Client: The target is a cysteine methyltransferase from Armatimonadota, possibly a single domain of it: MGVKEDIFAVVRTIPRGMVLSYGQVAEMLPTGPMPARIVGQIMAQSPPDVPWQRVVARDGTLAIAKRSPAMAAQQRQLLESEGVTFDPAGRVNMDRHCWQTGGFVGGLFDDE

My starting minibinder is: DKVIDEVLDEILKDFPKKVRKKAKRLGKRARRNGSAKKRIRYGKKRIEILIAPAAGNPNKVIIYVRIKDKNGESKAYIIERELQ

This is the structural model for those sequences.
């Protein structure tokens, strides 16, 4: 499986209502770490079934806003439809919605 | 869900049955909850397992396993399978 397909597969695993950073996606890849910027470049080629909206900057900002404010607005609307909340500065509330930064969706780490 | 069990058995074949049994229970959890993630410790290794439906294709499951040493070295597997 190529690196592009690996990135898309990782992103497809992100639950509705949760996000990962570009760096977190990069860390999950079997081929070893790569720069988060490269993950972002490959994400621009996402097929329609890849939930690209669930990948954000490490601090929760919608990094695409620098290139396209319209795409950032779409990302925010999609995330809000999934129950994702934003702080007053327009950043995702990462304490609640970041999959690996102290908050896991209930039941994901249930021990058995 | 035998598909998930078979993938986990193959990836974790060098681990004891108790480790593999814990991993397989995660497959059942993922079906109930939509997805599931668990870290299993075994000696100096940590096994991180994620099982989730592929977004946009509910008949496909993604099985992610990362095996990490305490020194930060790791192997990762991403396996996609059709549910039958």
């Amino acid at each position: 499986m190529g690196v592009k397909e690996d990135i898309f597969a990782v992103v497809r695993t992100i639950p509705r209502g949760m996000v990962l950073s570009y760096g977190q996606v990069a860390e999950m890849l079997p081929t070893g770490p790569m720069p988060a910027r490269i993950v972002g470049q490959i994400m621009a080629q996402s097929p329609p079934d890849v939930p690209w909206q669930r990948v954000v900057a490490r601090d929760g900002t919608l990094a695409i806003a620098k290139r396209s404010p319209a795409m950032a607005a779409q990302q925010r609307q999609l995330l809000e439809s999934e129950g994702v909340t934003f702080d007053p500065a327009g950043r995702v509330n990462m304490d609640r919605h970041c999959w690996q930064t102290g908050g896991f969706v209930g039941g994901l780490f249930d021990d058995e | 869900d035998k598909v998930i069990d078979e993938v986990l058995d193959e990836i974790l074949k060098d681990f004891p049955k108790k480790v593999r049994k814990k991993a397989k229970r995660l497959g059942k959890r993922a079906r109930r909850n939509g997805s599931a993630k668990k870290r299993i410790r075994y000696g100096k290794k940590r096994i991180e397992i994620l099982i989730a439906p592929a977004a946009g294709n509910p008949n496909k499951v993604i099985i992610y396993v990362r095996i990490k040493d305490k020194n930060g070295e790791s192997k990762a597997y991403i396996i996609e399978r059709e549910l039958q």

Where do they meet?

Consultant: The binder's sheet lies across target helices bearing Ala9, Arg12, Thr13 and Met28, and reaches loops containing Pro30, Pro51, Trp99, Phe104 and Phe109. The structures are computed, and each effect is judged from the modelled interface, with nothing measured in a lab. Every variant is compared with the reference, the best design up to that point.

Client: What does Leu50Met/Ala76Arg do to the binder?

Consultant: It is predicted to be severely damaging. In the reference, Leu50 on strand 2 rests against target Thr13 and Trp99, and Ala76 on strand 4 against Pro30. The variant has no reliable placement on the target. A long, charged arginine may suit the proline poorly, but methionine could also be responsible.

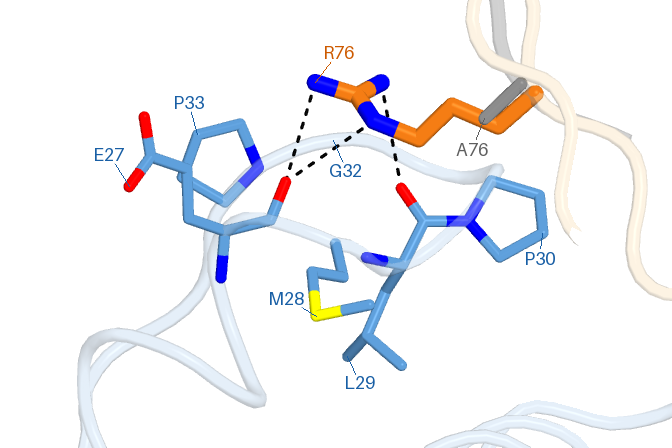
Ala76Arg near target Met28, Leu29 and Pro30, with the old side chain gray, the new one orange and target residues blue. Only one of the repeated predictions is pictured each time, with dashes for its possible hydrogen bonds; the discussion ignores those that don't recur across predictions.

Client: And Ala55Gln?

Consultant: That is predicted to be damaging. Binder Ala55 sits in a loop, forms a backbone-to-backbone hydrogen bond with target Arg12, and nestles against Arg12 and Pro51. With glutamine the docking becomes uncertain, perhaps because so close an approach leaves little room for a longer side chain.

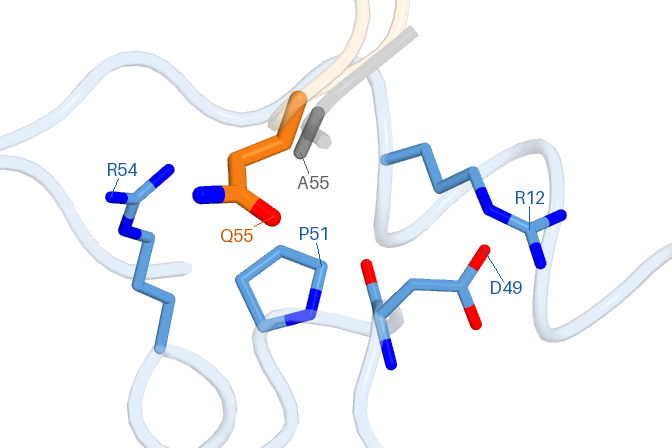
Ala55Gln beside target Arg12, Asp49 and Pro51.

Client: How about Arg29Gln/Ile62Pro?

Consultant: The pair is predicted to be highly damaging. Binder Arg29, in helix 2, has no lasting target contact here, whereas Ile62 on strand 3 covers target Ala9, Arg12 and Thr13. No convincing complex emerges. Proline removes a backbone hydrogen-bond donor and tends to distort strands, making it the likelier cause, though it is not tested alone.

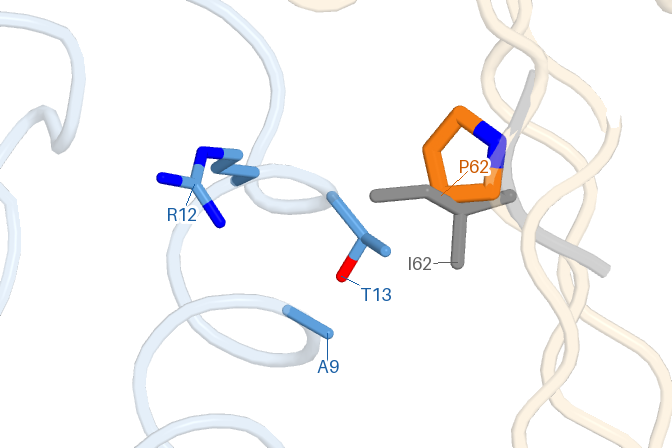
Ile62Pro, laid onto the reference pose, by target Ala9, Arg12 and Thr13.

Client: What about Ala55Asp?

Consultant: Aspartate is also predicted to be damaging. One might expect it to pair with target Arg12, but alanine's snug fit gives way to an ill-defined arrangement. Together with glutamine, this suggests that larger polar groups fit badly between Arg12 and Pro51.

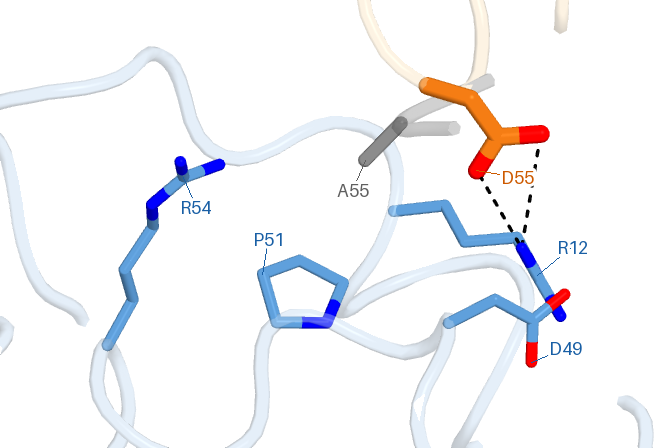
Ala55Asp with target Arg12, Pro51 and Arg54.

Client: How does Lys37Met/Ala54Val fare?

Consultant: It is predicted to be very damaging. Binder Lys37, on strand 1, lies against target Phe104, Leu108 and Phe109, while loop residue Ala54 only grazes Arg12. Methionine looks reasonable for those hydrophobic partners, yet the variant finds no dependable position. Valine might crowd the loop, but the effects cannot be separated.

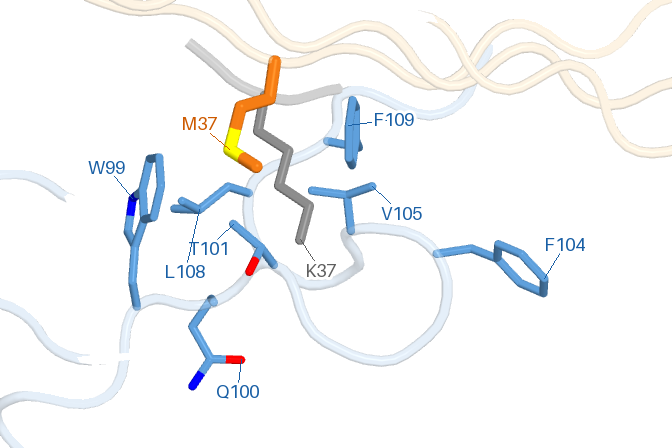
Lys37Met near target Phe104, Leu108 and Phe109.

Client: What happens with Ala76Ile?

Consultant: This mutation is predicted to be advantageous. Isoleucine keeps alanine's contact with target Pro30, and binder Ala54 now settles against Arg12. A larger, branched hydrocarbon plausibly covers the proline ring better. Ile76 is carried into the new reference.

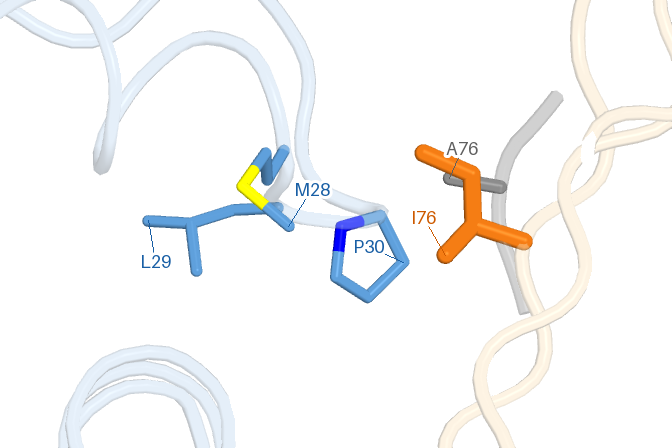
Ala76Ile against target Met28, Leu29 and Pro30.

Client: And Tyr64Met?

Consultant: The change is predicted to be strongly damaging. Binder Tyr64, on strand 3, leans on target Met28 and hydrogen-bonds to its backbone. Methionine has neither the flat ring nor a side-chain donor, which may be why the modelled complex becomes unreliable.

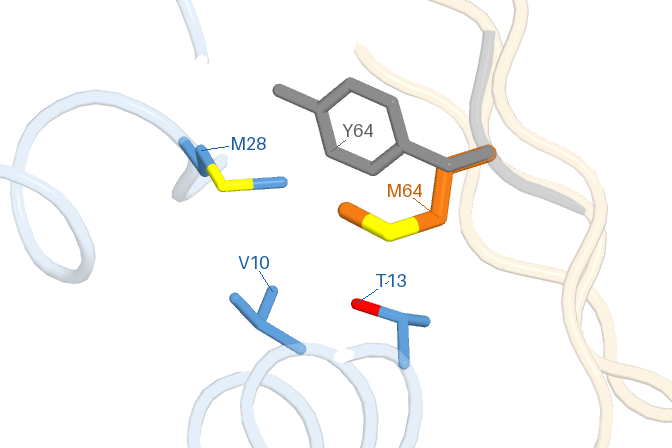
Tyr64Met, laid onto the reference pose, near target Val10, Thr13 and Met28.

Client: What does Arg39Ile do?

Consultant: It is predicted to be tolerated, with no clear gain. Either side chain at this strand 1 position touches target Phe109, suggesting that the contact needs hydrocarbon more than charge. The reference keeps Arg39.

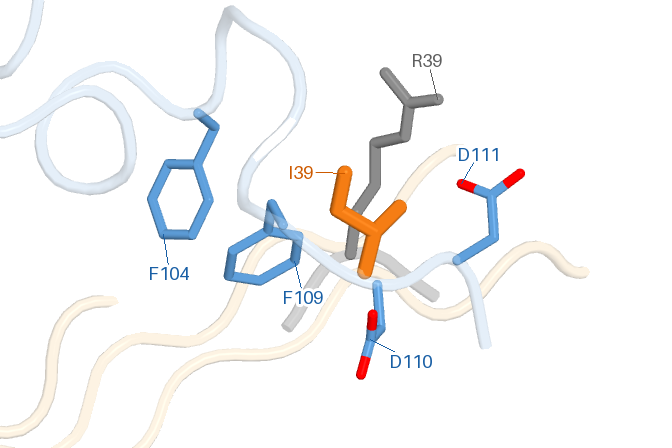
Arg39Ile beside target Phe104, Phe109 and Asp110.

Client: And Glu80His?

Consultant: Histidine is predicted to be severely damaging. Binder Glu80, on strand 4, merely brushes target Ala9 and Arg12, yet the variant has no trustworthy docking. Losing a negative charge near Arg12 could matter, but such light contacts do not explain an effect this large.

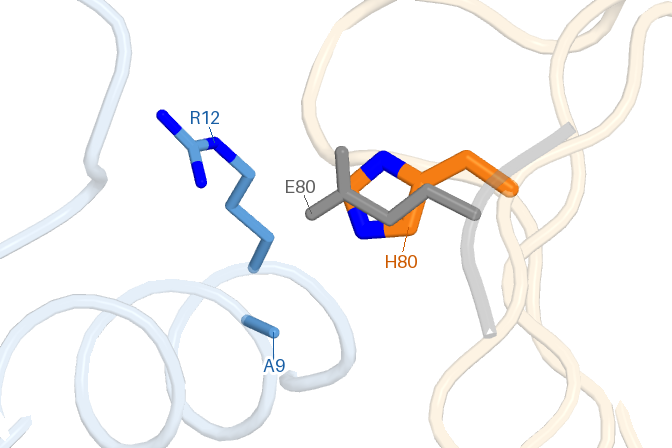
Glu80His near target Ala9 and Arg12.

Client: How about Arg29Gln/Ala54Leu?

Consultant: Together they are predicted to be highly damaging. In the current reference, binder Arg29 forms a salt bridge with target Asp110, and Ala54 sits against Arg12. Glutamine gives up the charge, leucine adds bulk, and the binder's placement becomes doubtful. Either could be the cause.

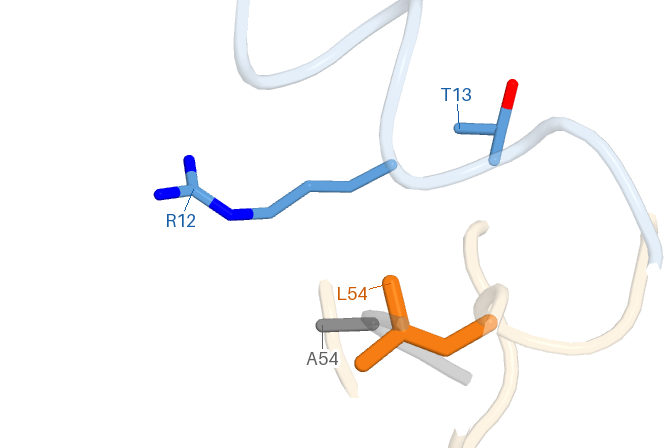
Ala54Leu next to target Arg12 and Thr13.

Client: What of Lys38Asn/Leu50Ser?

Consultant: That combination is predicted to be very damaging. Binder Lys38, on strand 1, contacts target Glu112, and Leu50 covers Thr13 and Trp99. The variant yields no credible complex. Small, polar serine probably leaves the tryptophan poorly covered, although losing lysine's charge beside an acidic residue may contribute.

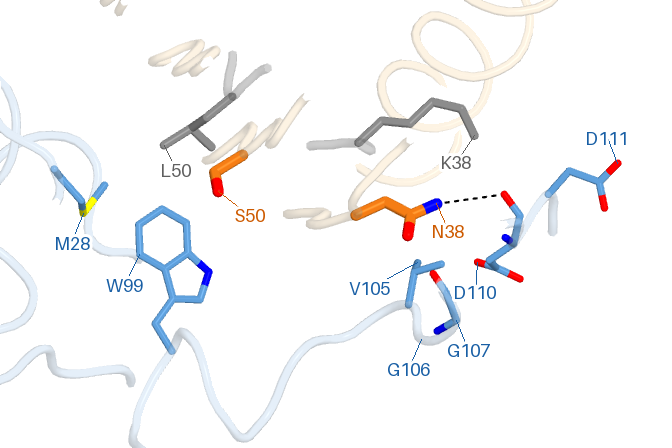
Lys38Asn/Leu50Ser with target Met28, Trp99, Asp110 and Asp111.

Client: And Lys37Arg/Ala55Gly?

Consultant: This variant is predicted to be damaging. Binder Lys37 only skims target Gln100 in this reference, while arginine reaches Leu108. Gly55 keeps the backbone hydrogen bond to Arg12 but loses alanine's packing against Arg12 and Pro51, and binder Ala54 loses its contact with Arg12. The missing methyl group may be what matters, though arginine's share is unknown.

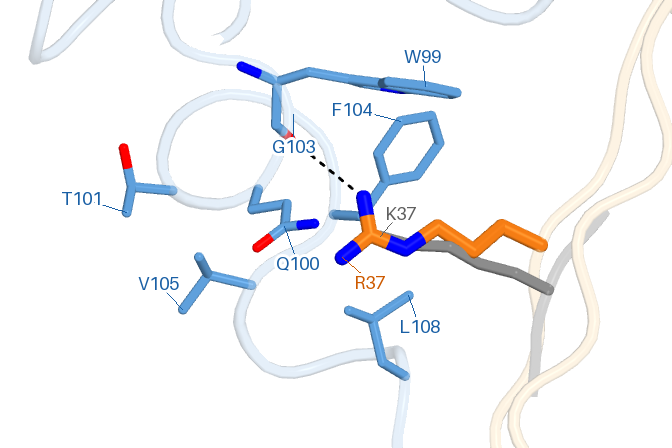
Lys37Arg near target Gln100, Phe104 and Leu108.

Client: What about Lys22Asn?

Consultant: Asparagine is predicted to be tolerated. Neither residue at this helix 2 position stays in touch with the target. Binder Ala55 picks up a further backbone hydrogen bond to target Arg12, without a clear overall benefit, so Lys22 stays.

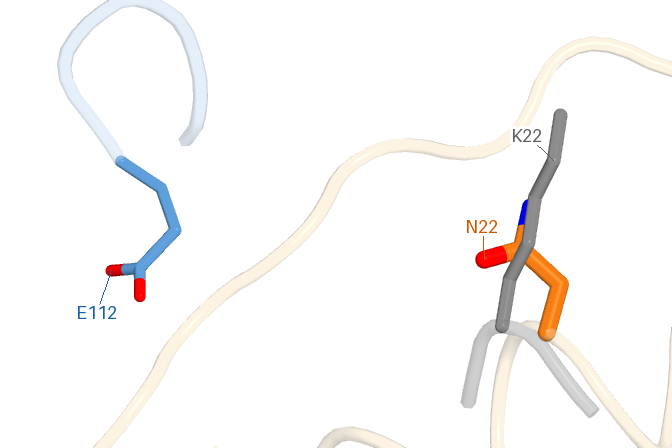
Lys22Asn shown with target Glu112.

Client: How does Ser35Tyr/Glu80Asp come out?

Consultant: The pair is predicted to be advantageous. Binder Ser35, in a loop, has no persistent partner, whereas tyrosine just reaches target Trp99. Asp80 keeps the negative charge and brushes target Met1 instead of Ala9 and Arg12. Binder Ala55 again adds a backbone hydrogen bond to Arg12. These small changes do not reveal which mutation helps, and both enter the reference.

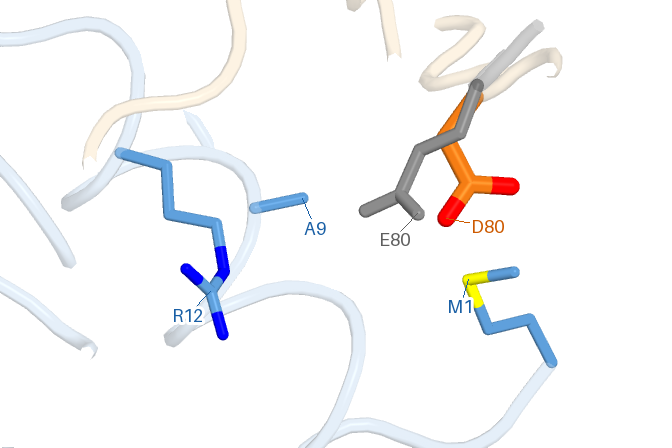
Glu80Asp near target Met1, Ala9 and Arg12.

Client: And Leu50Lys?

Consultant: Lysine is predicted to be strongly damaging. Binder Leu50 now contacts target Thr13, Trp99 and Phe109, and replacing it leaves the docking unresolved. Burying a charge in this largely nonpolar patch is probably costly. This single mutation supports a preference for leucine that the paired methionine and serine variants only suggest.

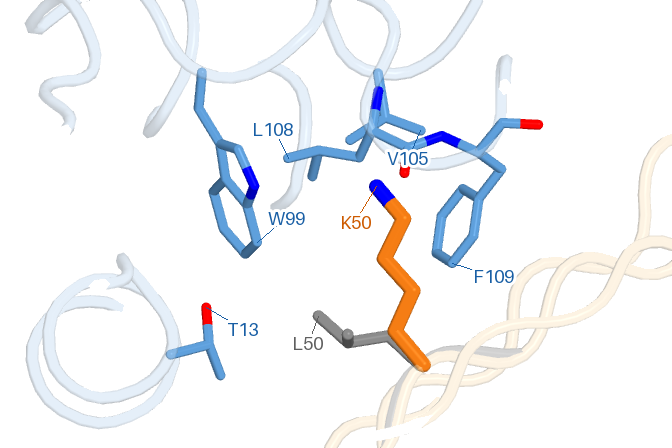
Leu50Lys, laid onto the reference pose, among target Thr13, Trp99 and Phe109.

Client: What does Lys37Asn/Tyr64Trp do?

Consultant: It is predicted to be highly advantageous. Asn37 contacts target Phe104, where lysine in the reference lies against Leu108 and Phe109. Trp64 retains tyrosine's packing on Met28 and the hydrogen bond to its backbone, and also meets Phe104. Binder Ile76 gains contact with target Leu29. The shorter residue and broader ring may jointly accommodate Phe104, but neither can take sole credit. Both are carried forward.

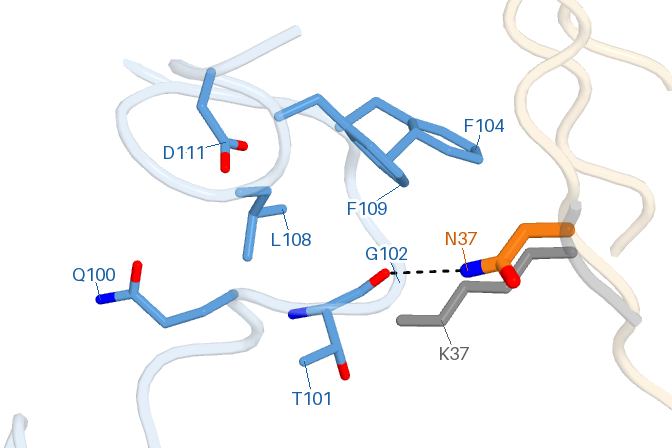
Lys37Asn near target Phe104, Leu108 and Phe109.

Client: How about Ile76Leu?

Consultant: That swap is predicted to be severely damaging. Binder Ile76 fits against target Met28, Leu29 and Pro30, while the leucine variant has no secure placement. The two are isomers, so shape seems to matter more than hydrophobicity alone. Isoleucine branches closer to the backbone, which also suits strands.

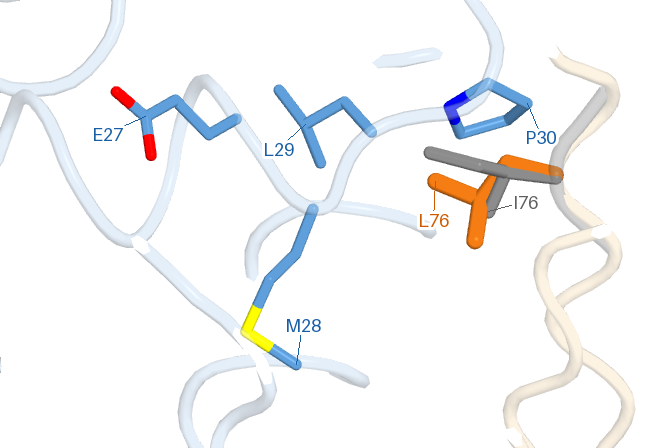
Ile76Leu, laid onto the reference pose, by target Met28, Leu29 and Pro30.

Client: And Tyr35Ser/Trp64Tyr?

Consultant: Restoring these starting residues is predicted to be very damaging. In this reference, binder Tyr35 hydrogen-bonds to the backbone of target Thr13 and lies against Thr13, Pro15 and Trp99, and serine keeps none of that. Tyr64 preserves tryptophan's contacts with Met28 and Phe104, including the hydrogen bond. Binder Arg66 gains a hydrogen bond to the backbone of target Glu27, while binder Ile78 loses Pro30. The contacts point toward position 35, but the smaller ring at 64 may matter too.

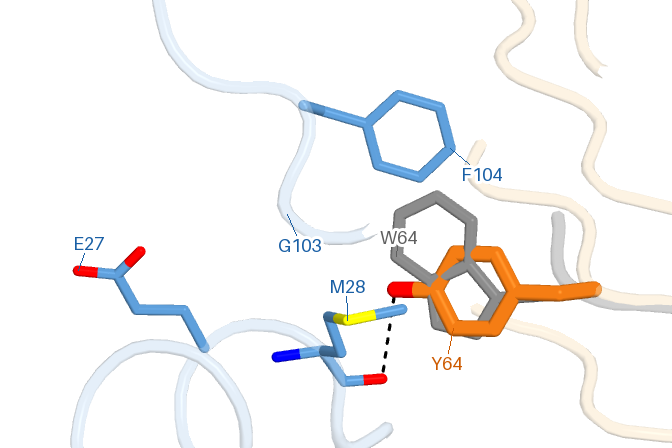
Trp64Tyr beside target Glu27, Met28 and Phe104.

Client: What about Tyr35Ile/Arg39Lys?

Consultant: This pair is predicted to be tolerated. Ile35 keeps the contact with target Trp99 but gives up Thr13, Pro15 and the hydrogen bond. Lys39 only grazes target Gly102, Phe109 and Asp110, where arginine rests on Phe109, and binder Leu50 loses its contact with Phe104. Covering Trp99 may therefore matter more than tyrosine's hydrogen bond. The reference is unchanged.

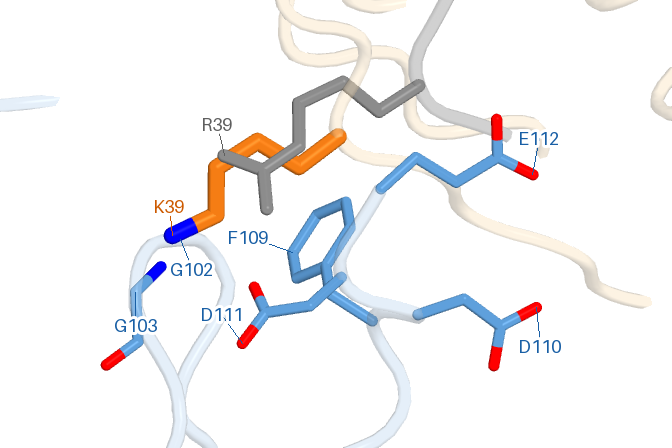
Arg39Lys near target Gly102, Phe109 and Asp110.

Client: Which design comes out best overall?

Consultant: The one carrying Ser35Tyr/Lys37Asn/Tyr64Trp/Ala76Ile/Glu80Asp, whose predicted interface is confidently modelled and far better than the starting one: DKVIDEVLDEILKDFPKKVRKKAKRLGKRARRNGYANKRIRYGKKRIEILIAPAAGNPNKVIIWVRIKDKNGESKIYIIDRELQ

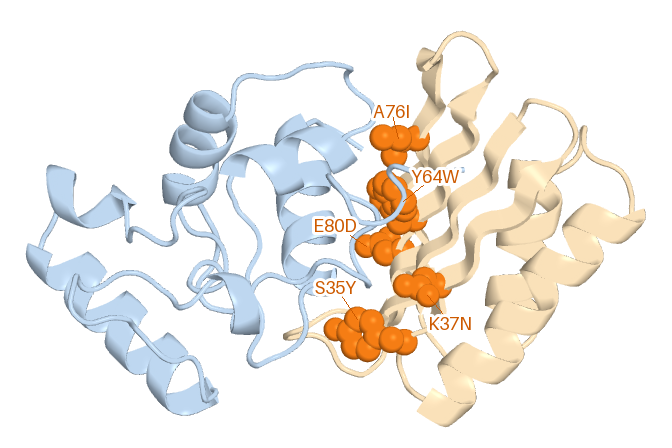
The whole final complex, with the target pale blue, the binder pale orange and side chains that differ from the start as orange spheres.

Client: So what does this target want from a binder?

Consultant: The predictions favor closely fitted hydrophobic side chains on the sheet, supported by hydrogen bonds to the target's backbone. Binder Leu50 covers target Thr13, Trp99 and Phe104, and Ile62 covers Ala9, Arg12 and Thr13. Position 64 favors an aromatic ring that can donate a hydrogen bond to target Met28, best as tryptophan paired with Asn37 near Phe104. Position 76 favors isoleucine against target Met28, Leu29 and Pro30.

In the binder's loops, they favor tyrosine or isoleucine at 35 to reach target Trp99, and alanine at 54 and 55 beside Arg12. An acidic residue appears preferable at 80, while 22 and 39 allow some variation.

The mutations they argue against are lysine at 50, glutamine or aspartate at 55, methionine at 64, leucine at 76 and histidine at 80. Proline at 62, bulkier residues at 54 and glutamine at 29 are also suspect, though that evidence comes only from paired mutations.